A leucine at the end of a helix, just short of the C-terminus, marked the site on this target, a sequence from a Streptosporangiales FAD-dependent pyridine nucleotide-disulfide oxidoreductase. Both chains of the starting antibody Fv met there. All structures and outcomes described here were computed, and none was tested experimentally.

Target sequence: MALIERECVRQLLESSDPEAALVFVRGDCMVLSEDRIDDEHRRLVVARRRDLDRFLGGGTITEQQVDLLAERLDNAVRDLGA

Starting Fv: VH: QVQLVQSGAEVKKPGASVKVSCKASGYTFTFYIIHWVRQAPGQGLEWVGWIDIFLDITFYAQKFRGRVTMTRDTSISTAYMELSRLRSDDTAVYYCARGDHSLHGAAFAYWGRGTLVTVSS VL: QAVLTQPPSVSGAPGQRVTISCTGSSSFNIASNYVHWYQQLPGTAPKLLIYGDNKRPSGVPDRFSGSKSGTSASLAITGLQAEDEADYYCQSNSFAEKITVFGGGTQLTVL

The two are predicted to dock like this:
Amino acid sequence: MALIERECVRQLLESSDPEAALVFVRGDCMVLSEDRIDDEHRRLVVARRRDLDRFLGGGTITEQQVDLLAERLDNAVRDLGA
Amino acid sequence: QVQLVQSGAEVKKPGASVKVSCKASGYTFTFYIIHWVRQAPGQGLEWVGWIDIFLDITFYAQKFRGRVTMTRDTSISTAYMELSRLRSDDTAVYYCARGDHSLHGAAFAYWGRGTLVTVSS
Amino acid sequence: QAVLTQPPSVSGAPGQRVTISCTGSSSFNIASNYVHWYQQLPGTAPKLLIYGDNKRPSGVPDRFSGSKSGTSASLAITGLQAEDEADYYCQSNSFAEKITVFGGGTQLTVL
Repeated sequence: MALIERECVRQLLESSDPEAALVFVRGDCMVLSEDRIDDEHRRLVVARRRDLDRFLGGGTITEQQVDLLAERLDNAVRDLGA
Repeated sequence: QVQLVQSGAEVKKPGASVKVSCKASGYTFTFYIIHWVRQAPGQGLEWVGWIDIFLDITFYAQKFRGRVTMTRDTSISTAYMELSRLRSDDTAVYYCARGDHSLHGAAFAYWGRGTLVTVSS
Repeated sequence: QAVLTQPPSVSGAPGQRVTISCTGSSSFNIASNYVHWYQQLPGTAPKLLIYGDNKRPSGVPDRFSGSKSGTSASLAITGLQAEDEADYYCQSNSFAEKITVFGGGTQLTVL
């Protein structure tokens, strides 16, 4: 069972806010704009939209990129003990 | 078989910097986080920080923030830890270790053999 | 000061049972975080001995076992052997704080 689902990653990638963040809260993945991130959520950030820019090459988002990023972010969250 | 091969021992003077390398093989390098852990002579294990190889995101123990930089080169499957403004109490063996998302709670099943860094005047 | 508290040393005779405790602190609670254990022989890198509180990786004898109750974890070694003389460390992670912490280590002497 994936902790970081494709749709959560898609929401992050489709955000126009480079500071939008993917957070993992109580077993759920969610995307928040920077102005909605309080101190509690800030500690739970997994990645921000800008962290992903260099991997996307500036083109349109593909389903293959969404799959890859979801797998890699899921691995990262698990590697940190989630 | 998973291997983490570290660079050789270093002798440094106070105030210098050191950069230790950790070359990974036997697995997909970008799939795992690398941790750095040090051990001063006769002392316990002390966590320094981690680097997410895929995202190039780092997190450092508070004690080392401002002095440590962790990087990687995915083309040669190598992670690096650089520690600056060295002092004598930075003398330690520095280990790289792989977090393992296939184990409950991300235990460290694979360690490098360590790199001795000696800081003396 | 180590974030997780272990006794500095323990000892036992061959064949006996010893335990090593690992206790969380106000700064790090192990009740909701997995605890892992490592054996370190002199001059070598740590070796994973127990993960996920109580699981043994392949190749670790079943005389090594782990447990956790509340804020304290324990490593037990039964049938103590001379080659068990080593340092033992507990370790835990917090995803929320993005940190890893180690215990201070326990030197096991086999008498």

Antibody residues carry H: or L: and are numbered sequentially along each chain; target residues have no prefix. At the start, H:Ile33, H:Trp50 and L:Phe95 surrounded that leucine, Leu80, while H:His101 held the neighbouring Asp79. H:Phe54 lay against Phe55, Leu69 and Arg72, and CDR-L3 made polar contacts around Arg43.

The first trial, L:Lys98 to Arg, was predicted to be neutral. The lysine in CDR-L3 had hydrogen-bonded to the backbone of Arg43 and Val45. Arginine did the same and also engaged Leu44, while H:Thr30 lost its hydrogen bond to Arg72. Either long, basic side chain apparently suited this stretch of backbone, and lysine stayed.

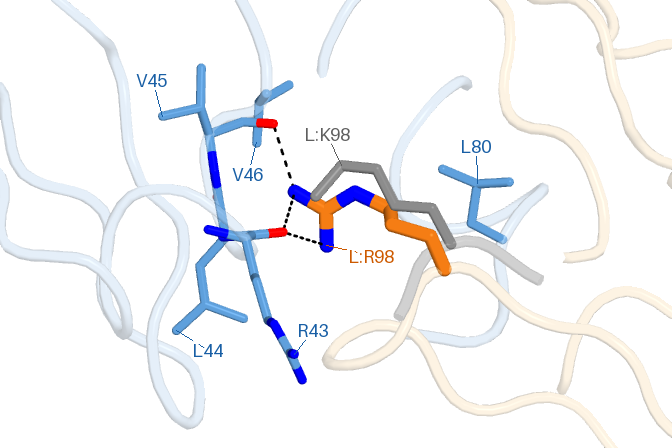
L:Lys98 to Arg, with the old side chain in gray, the new one in orange and target residues including Arg43, Leu44 and Val45 in blue. Here and below, any dashes link polar atoms that lie close in one sampled model; a bond that most other predictions lack is treated as absent in the text.

Changing L:Ala96 to Ser left computed binding about the same. Both residues only grazed Arg43 and Leu44, so the hydroxyl seemed to have little to work with. Alanine was retained.

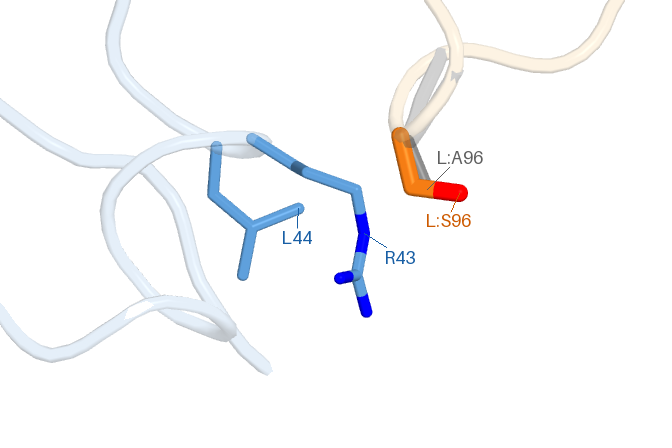
L:Ala96 to Ser beside Arg43 and Leu44.

The next trial paired H:His35 to Asp with H:Leu55 to Phe, and computed binding went down sharply. The histidine had been at the fringe of Asp79, and the leucine had rested on Leu73. The variant could not be placed reliably, so repulsion from Asp79 and crowding near Leu73 remained conjectures. Neither substitution was kept.

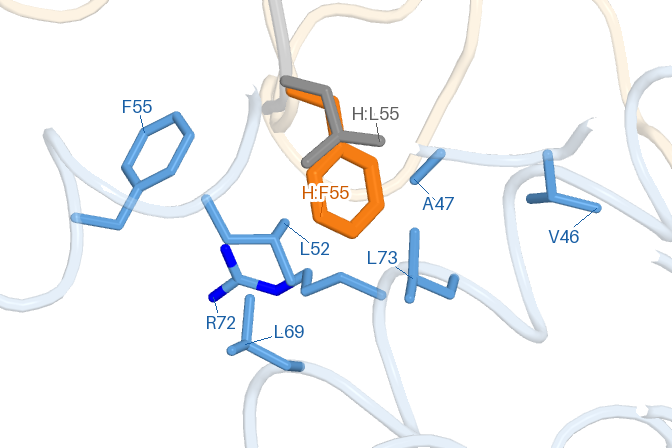
H:Leu55 to Phe, overlaid on the earlier pose, near Leu52, Phe55 and Leu73.

H:His101 to Tyr made no appreciable difference to predicted binding. In CDR-H3, the histidine had lain against Asn75, Arg78 and Asp79, hydrogen-bonding to the aspartate through both side chain and backbone. Tyrosine kept only the packing against Asn75 and Arg78, and H:Ala106 also lost touch with Asp79. The contacts did not explain why this cost so little. Histidine remained.

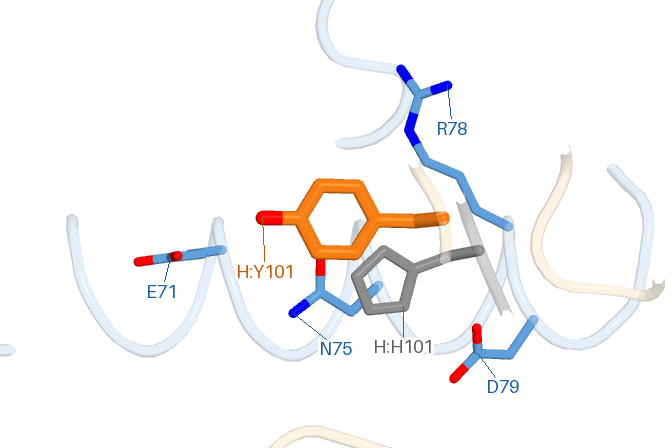
H:His101 to Tyr with Asn75, Arg78 and Asp79.

Together, H:Trp50 to Thr, H:Phe54 to Tyr, L:Phe95 to Asp and L:Ala96 to Ser were predicted to destabilize the complex severely, and were dropped. No dependable structure emerged, but the old contacts suggested a reason. H:Trp50 had covered Leu80, and L:Phe95 had sat among Phe24, Val46, Val77, Leu80 and Ala82, a poor environment for a carboxylate. The serine had been harmless alone, while the effect of the tyrosine could not be separated from the rest.

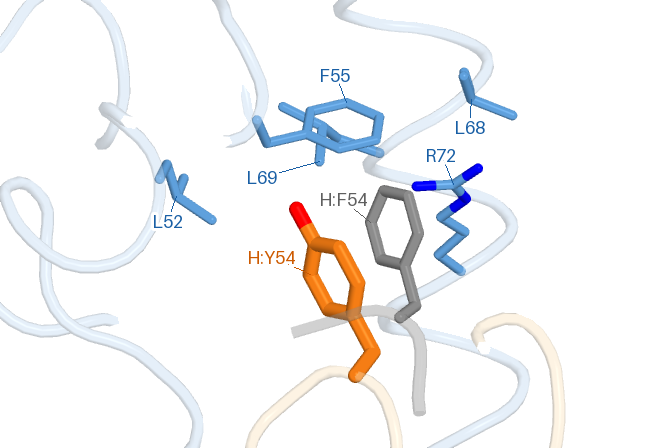
H:Phe54 to Tyr among Phe55, Leu69 and Arg72.

With H:Phe54 to Glu and H:Ala106 to Gln, the Fv was predicted to bind far more weakly. Its position on the target was uncertain. Glutamate would offer a charge to the largely nonpolar patch around Phe55 and Leu69, and glutamine might not fit where alanine had touched Asp79. The starting Fv was still the best design so far.

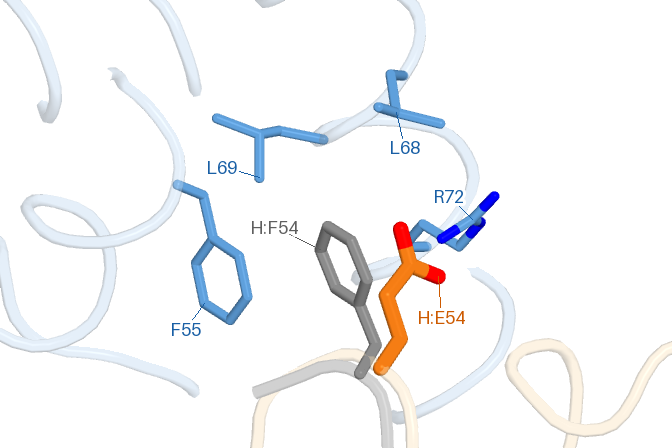
H:Phe54 to Glu, overlaid on the earlier pose, with Phe55, Leu69 and Arg72.

H:Asp52 to Asn with L:Glu97 to Lys was predicted to be beneficial, and this became the best design so far. The contacts gave no clear reason. Lysine gave up the salt bridge to Arg43 without finding a steady partner, and H:Asn52 only brushed Ala76, as the aspartate had. The backbone of H:Phe54 did gain a hydrogen bond to Arg54, and removing a charge near the interface may have helped, but neither substitution was tested alone.

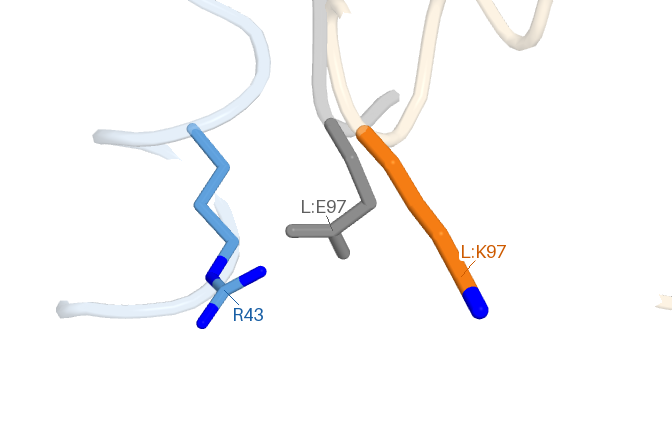
L:Glu97 to Lys near Arg43.

On that background, H:Ile33 to Phe and H:Ile57 to Lys were predicted to be neutral as a pair. The phenylalanine preserved the contacts with Asp79 and Leu80 and also reached Ala76. The lysine turned simple packing against Asp51 into a salt bridge, but came close to the like charge of Arg50. Gains and penalties may have cancelled, and the pair was not carried forward.

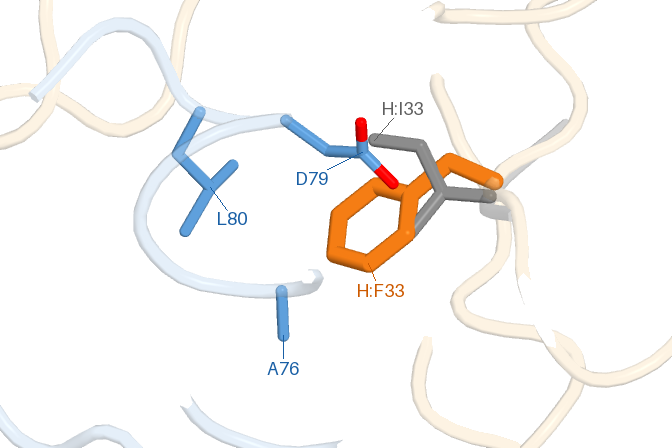
H:Ile33 to Phe with Ala76, Asp79 and Leu80.

A trial combining H:Trp50 to Val, H:Phe54 to Met, H:Ala106 to Tyr and L:Ala96 to Tyr sent computed binding steeply down and was set aside. It removed the rings that had covered Leu80 and the Phe55 patch, and put large rings where alanines had sat near Asp79 and Arg43. Lost packing and new clashes were both plausible, but there was no trustworthy pose to distinguish them.

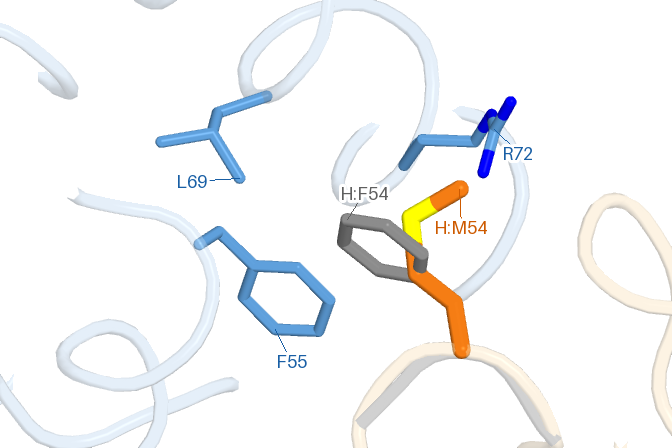
H:Phe54 to Met, overlaid on the earlier pose, beside Phe55, Leu69 and Arg72.

The set H:Ile33 to Leu, H:Leu55 to Trp, H:Ile57 to Arg and H:His101 to Ser was predicted to be strongly deleterious. Again the binding mode was unresolved. Tryptophan may have been too large for the place against Leu73, and serine too small to span Asn75, Arg78 and Asp79 as histidine had. None of these substitutions was adopted.

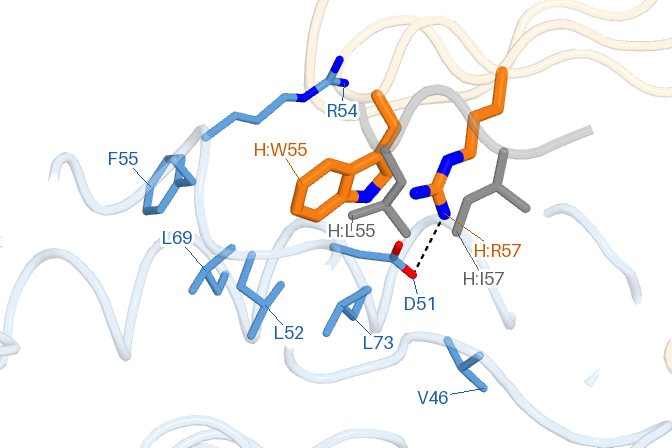
H:Leu55 to Trp and H:Ile57 to Arg near Asp51, Arg54, Phe55 and Leu73.

Next came H:Phe54 to Asn, H:Leu55 to Ile, L:Ser94 to Tyr and L:Ala96 to Val, a variant predicted to bind much more weakly. It had no well-defined pose and was discarded. The light-chain residues had made only glancing contacts, whereas the CDR-H2 pair had covered Phe55, Leu69, Arg72 and Leu73. Trading the ring for a small amide was a likely cost, although a tyrosine near Leu80 could also have interfered.

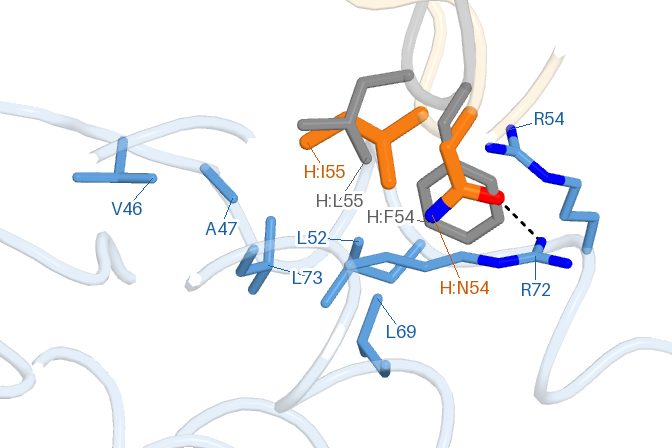
H:Phe54 to Asn and H:Leu55 to Ile with Leu69, Arg72 and Leu73.

The single substitution L:Thr100 to Phe was predicted to stabilize the complex greatly, giving a new best design so far. Threonine had made no lasting contact with the target. Phenylalanine reached Leu80, and H:His104 now settled against Gly81. Here the gain belonged to one substitution, most likely because the larger nonpolar side chain enclosed the leucine more completely.

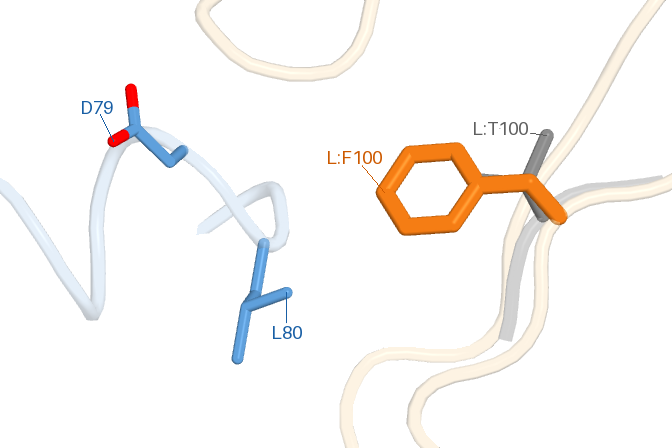
L:Thr100 to Phe beside Asp79 and Leu80.

When H:Ile33 to Val, H:Leu55 to Ile, H:Gly105 to Ala and L:Phe100 to Thr were made together, computed binding went far down. Neither H:Val33 nor L:Thr100 reached Leu80, H:His104 left Gly81, and H:His101 came away from Arg78. H:Ile55 touched Phe55 instead of Leu73, while H:Ala105 added packing against Arg78 and Asp79. Given the preceding trial, uncovering Leu80 probably explained much of the loss. The design with L:Phe100 was retained.

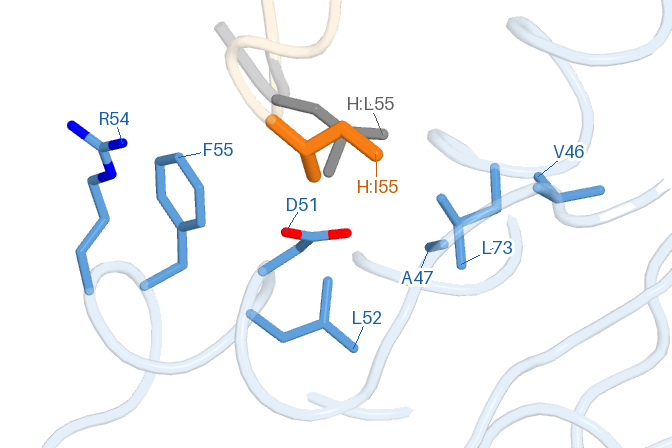
H:Leu55 to Ile among Leu52, Phe55 and Leu73.

The variant with H:Thr30 to Glu, H:Phe31 to Ala, H:Ile33 to Phe and L:Lys97 to Asp was predicted to bind more tightly, and took over as the best design so far. L:Asp97 restored the salt bridge to Arg43, and H:Phe33 spread across Ala76, Asp79 and Leu80. Meanwhile H:Glu30 lacked threonine's hydrogen bond to Arg72, and H:Leu55 slipped off Leu73. H:Ala31 gave up the packing against Glu71 and Arg72 but kept the backbone hydrogen bond to Asn75. The new contacts presumably outweighed those lost, though no single substitution could take the credit.

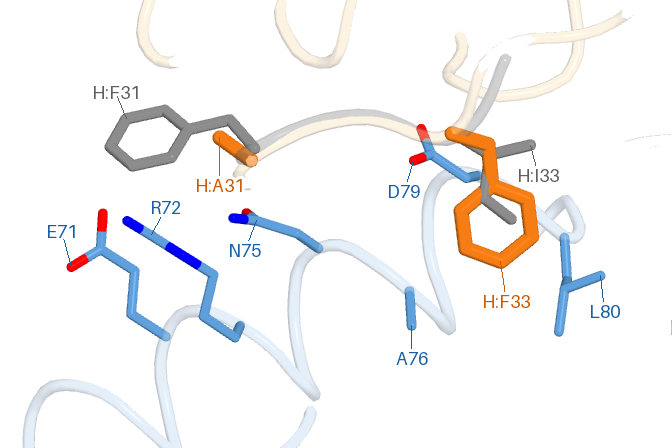
H:Ile33 to Phe and H:Phe31 to Ala along Arg72, Asn75, Ala76, Asp79 and Leu80.

H:Glu30 to Thr with H:Phe33 to Tyr was predicted to be highly deleterious and was not kept. Threonine, like glutamate, scarcely met Arg72. Tyrosine preserved the ring's packing and hydrogen-bonded to the backbone of Ala76, but its own backbone bond to Asp79 disappeared, as did that from H:Ala31 to Asn75. A new salt bridge from H:Asp56 to Arg54 and contact between H:Ala106 and Leu80 did not compensate. Since H:Thr30 had been tolerated earlier, the likelier cause was the tyrosine hydroxyl displacing CDR-H1.

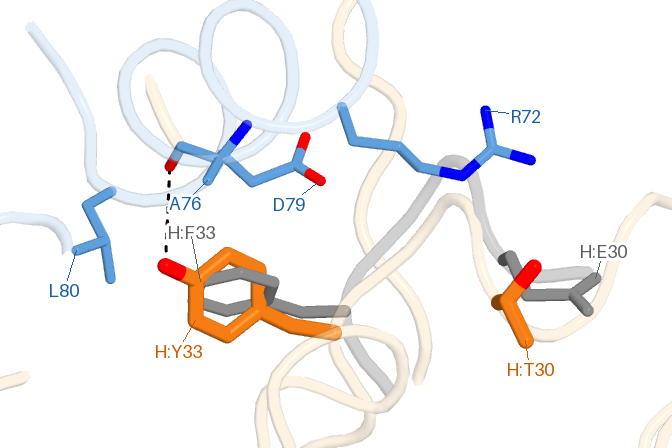
H:Phe33 to Tyr and H:Glu30 to Thr with Arg72, Ala76, Asp79 and Leu80.

The best design overall therefore carried H:Glu30, H:Ala31, H:Phe33, H:Asn52, L:Asp97 and L:Phe100. It was predicted to bind far more tightly than the start, with a confidently modelled interface.

Final Fv: VH: QVQLVQSGAEVKKPGASVKVSCKASGYTFEAYFIHWVRQAPGQGLEWVGWINIFLDITFYAQKFRGRVTMTRDTSISTAYMELSRLRSDDTAVYYCARGDHSLHGAAFAYWGRGTLVTVSS VL: QAVLTQPPSVSGAPGQRVTISCTGSSSFNIASNYVHWYQQLPGTAPKLLIYGDNKRPSGVPDRFSGSKSGTSASLAITGLQAEDEADYYCQSNSFADKIFVFGGGTQLTVL

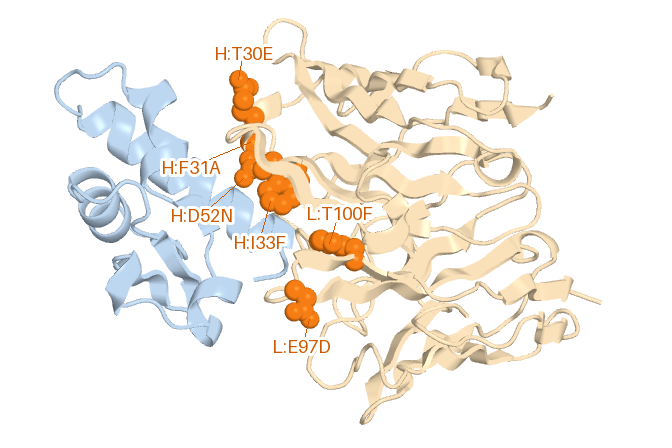
The whole final complex, with the target in pale blue, the Fv in pale orange and side chains that differ from the start as orange spheres.

Above all, the predictions favored a nonpolar, aromatic enclosure for Leu80. L:Phe100 had the clearest evidence, and was joined by H:Phe33, H:Trp50 and L:Phe95, the last also covering Phe24, Leu44, Val77 and Ala82. Direct packing by L:Phe100 was no longer evident in the final model, where L:Lys98 touched Leu80 and L:Asn93 bonded to its backbone, so part of its benefit may have been indirect. The favored designs also kept H:Phe54 against Phe55, Leu69 and Arg72, CDR-H1 backbone hydrogen bonds to Asn75 and Asp79, and H:His104 on Gly81. Histidine or tyrosine served at H:101, and lysine or arginine at L:98. An acid at L:97 could pair with Arg43 but was not essential.

The predictions disfavored variants that put small or charged residues in place of the central aromatics, added bulk at H:55 or H:106, or placed tyrosine at H:33, although most of these warnings came from combined substitutions. Extra polar contacts did not reliably raise computed binding; covering Leu80 while preserving the backbone hydrogen bonds along its helix was the better guide.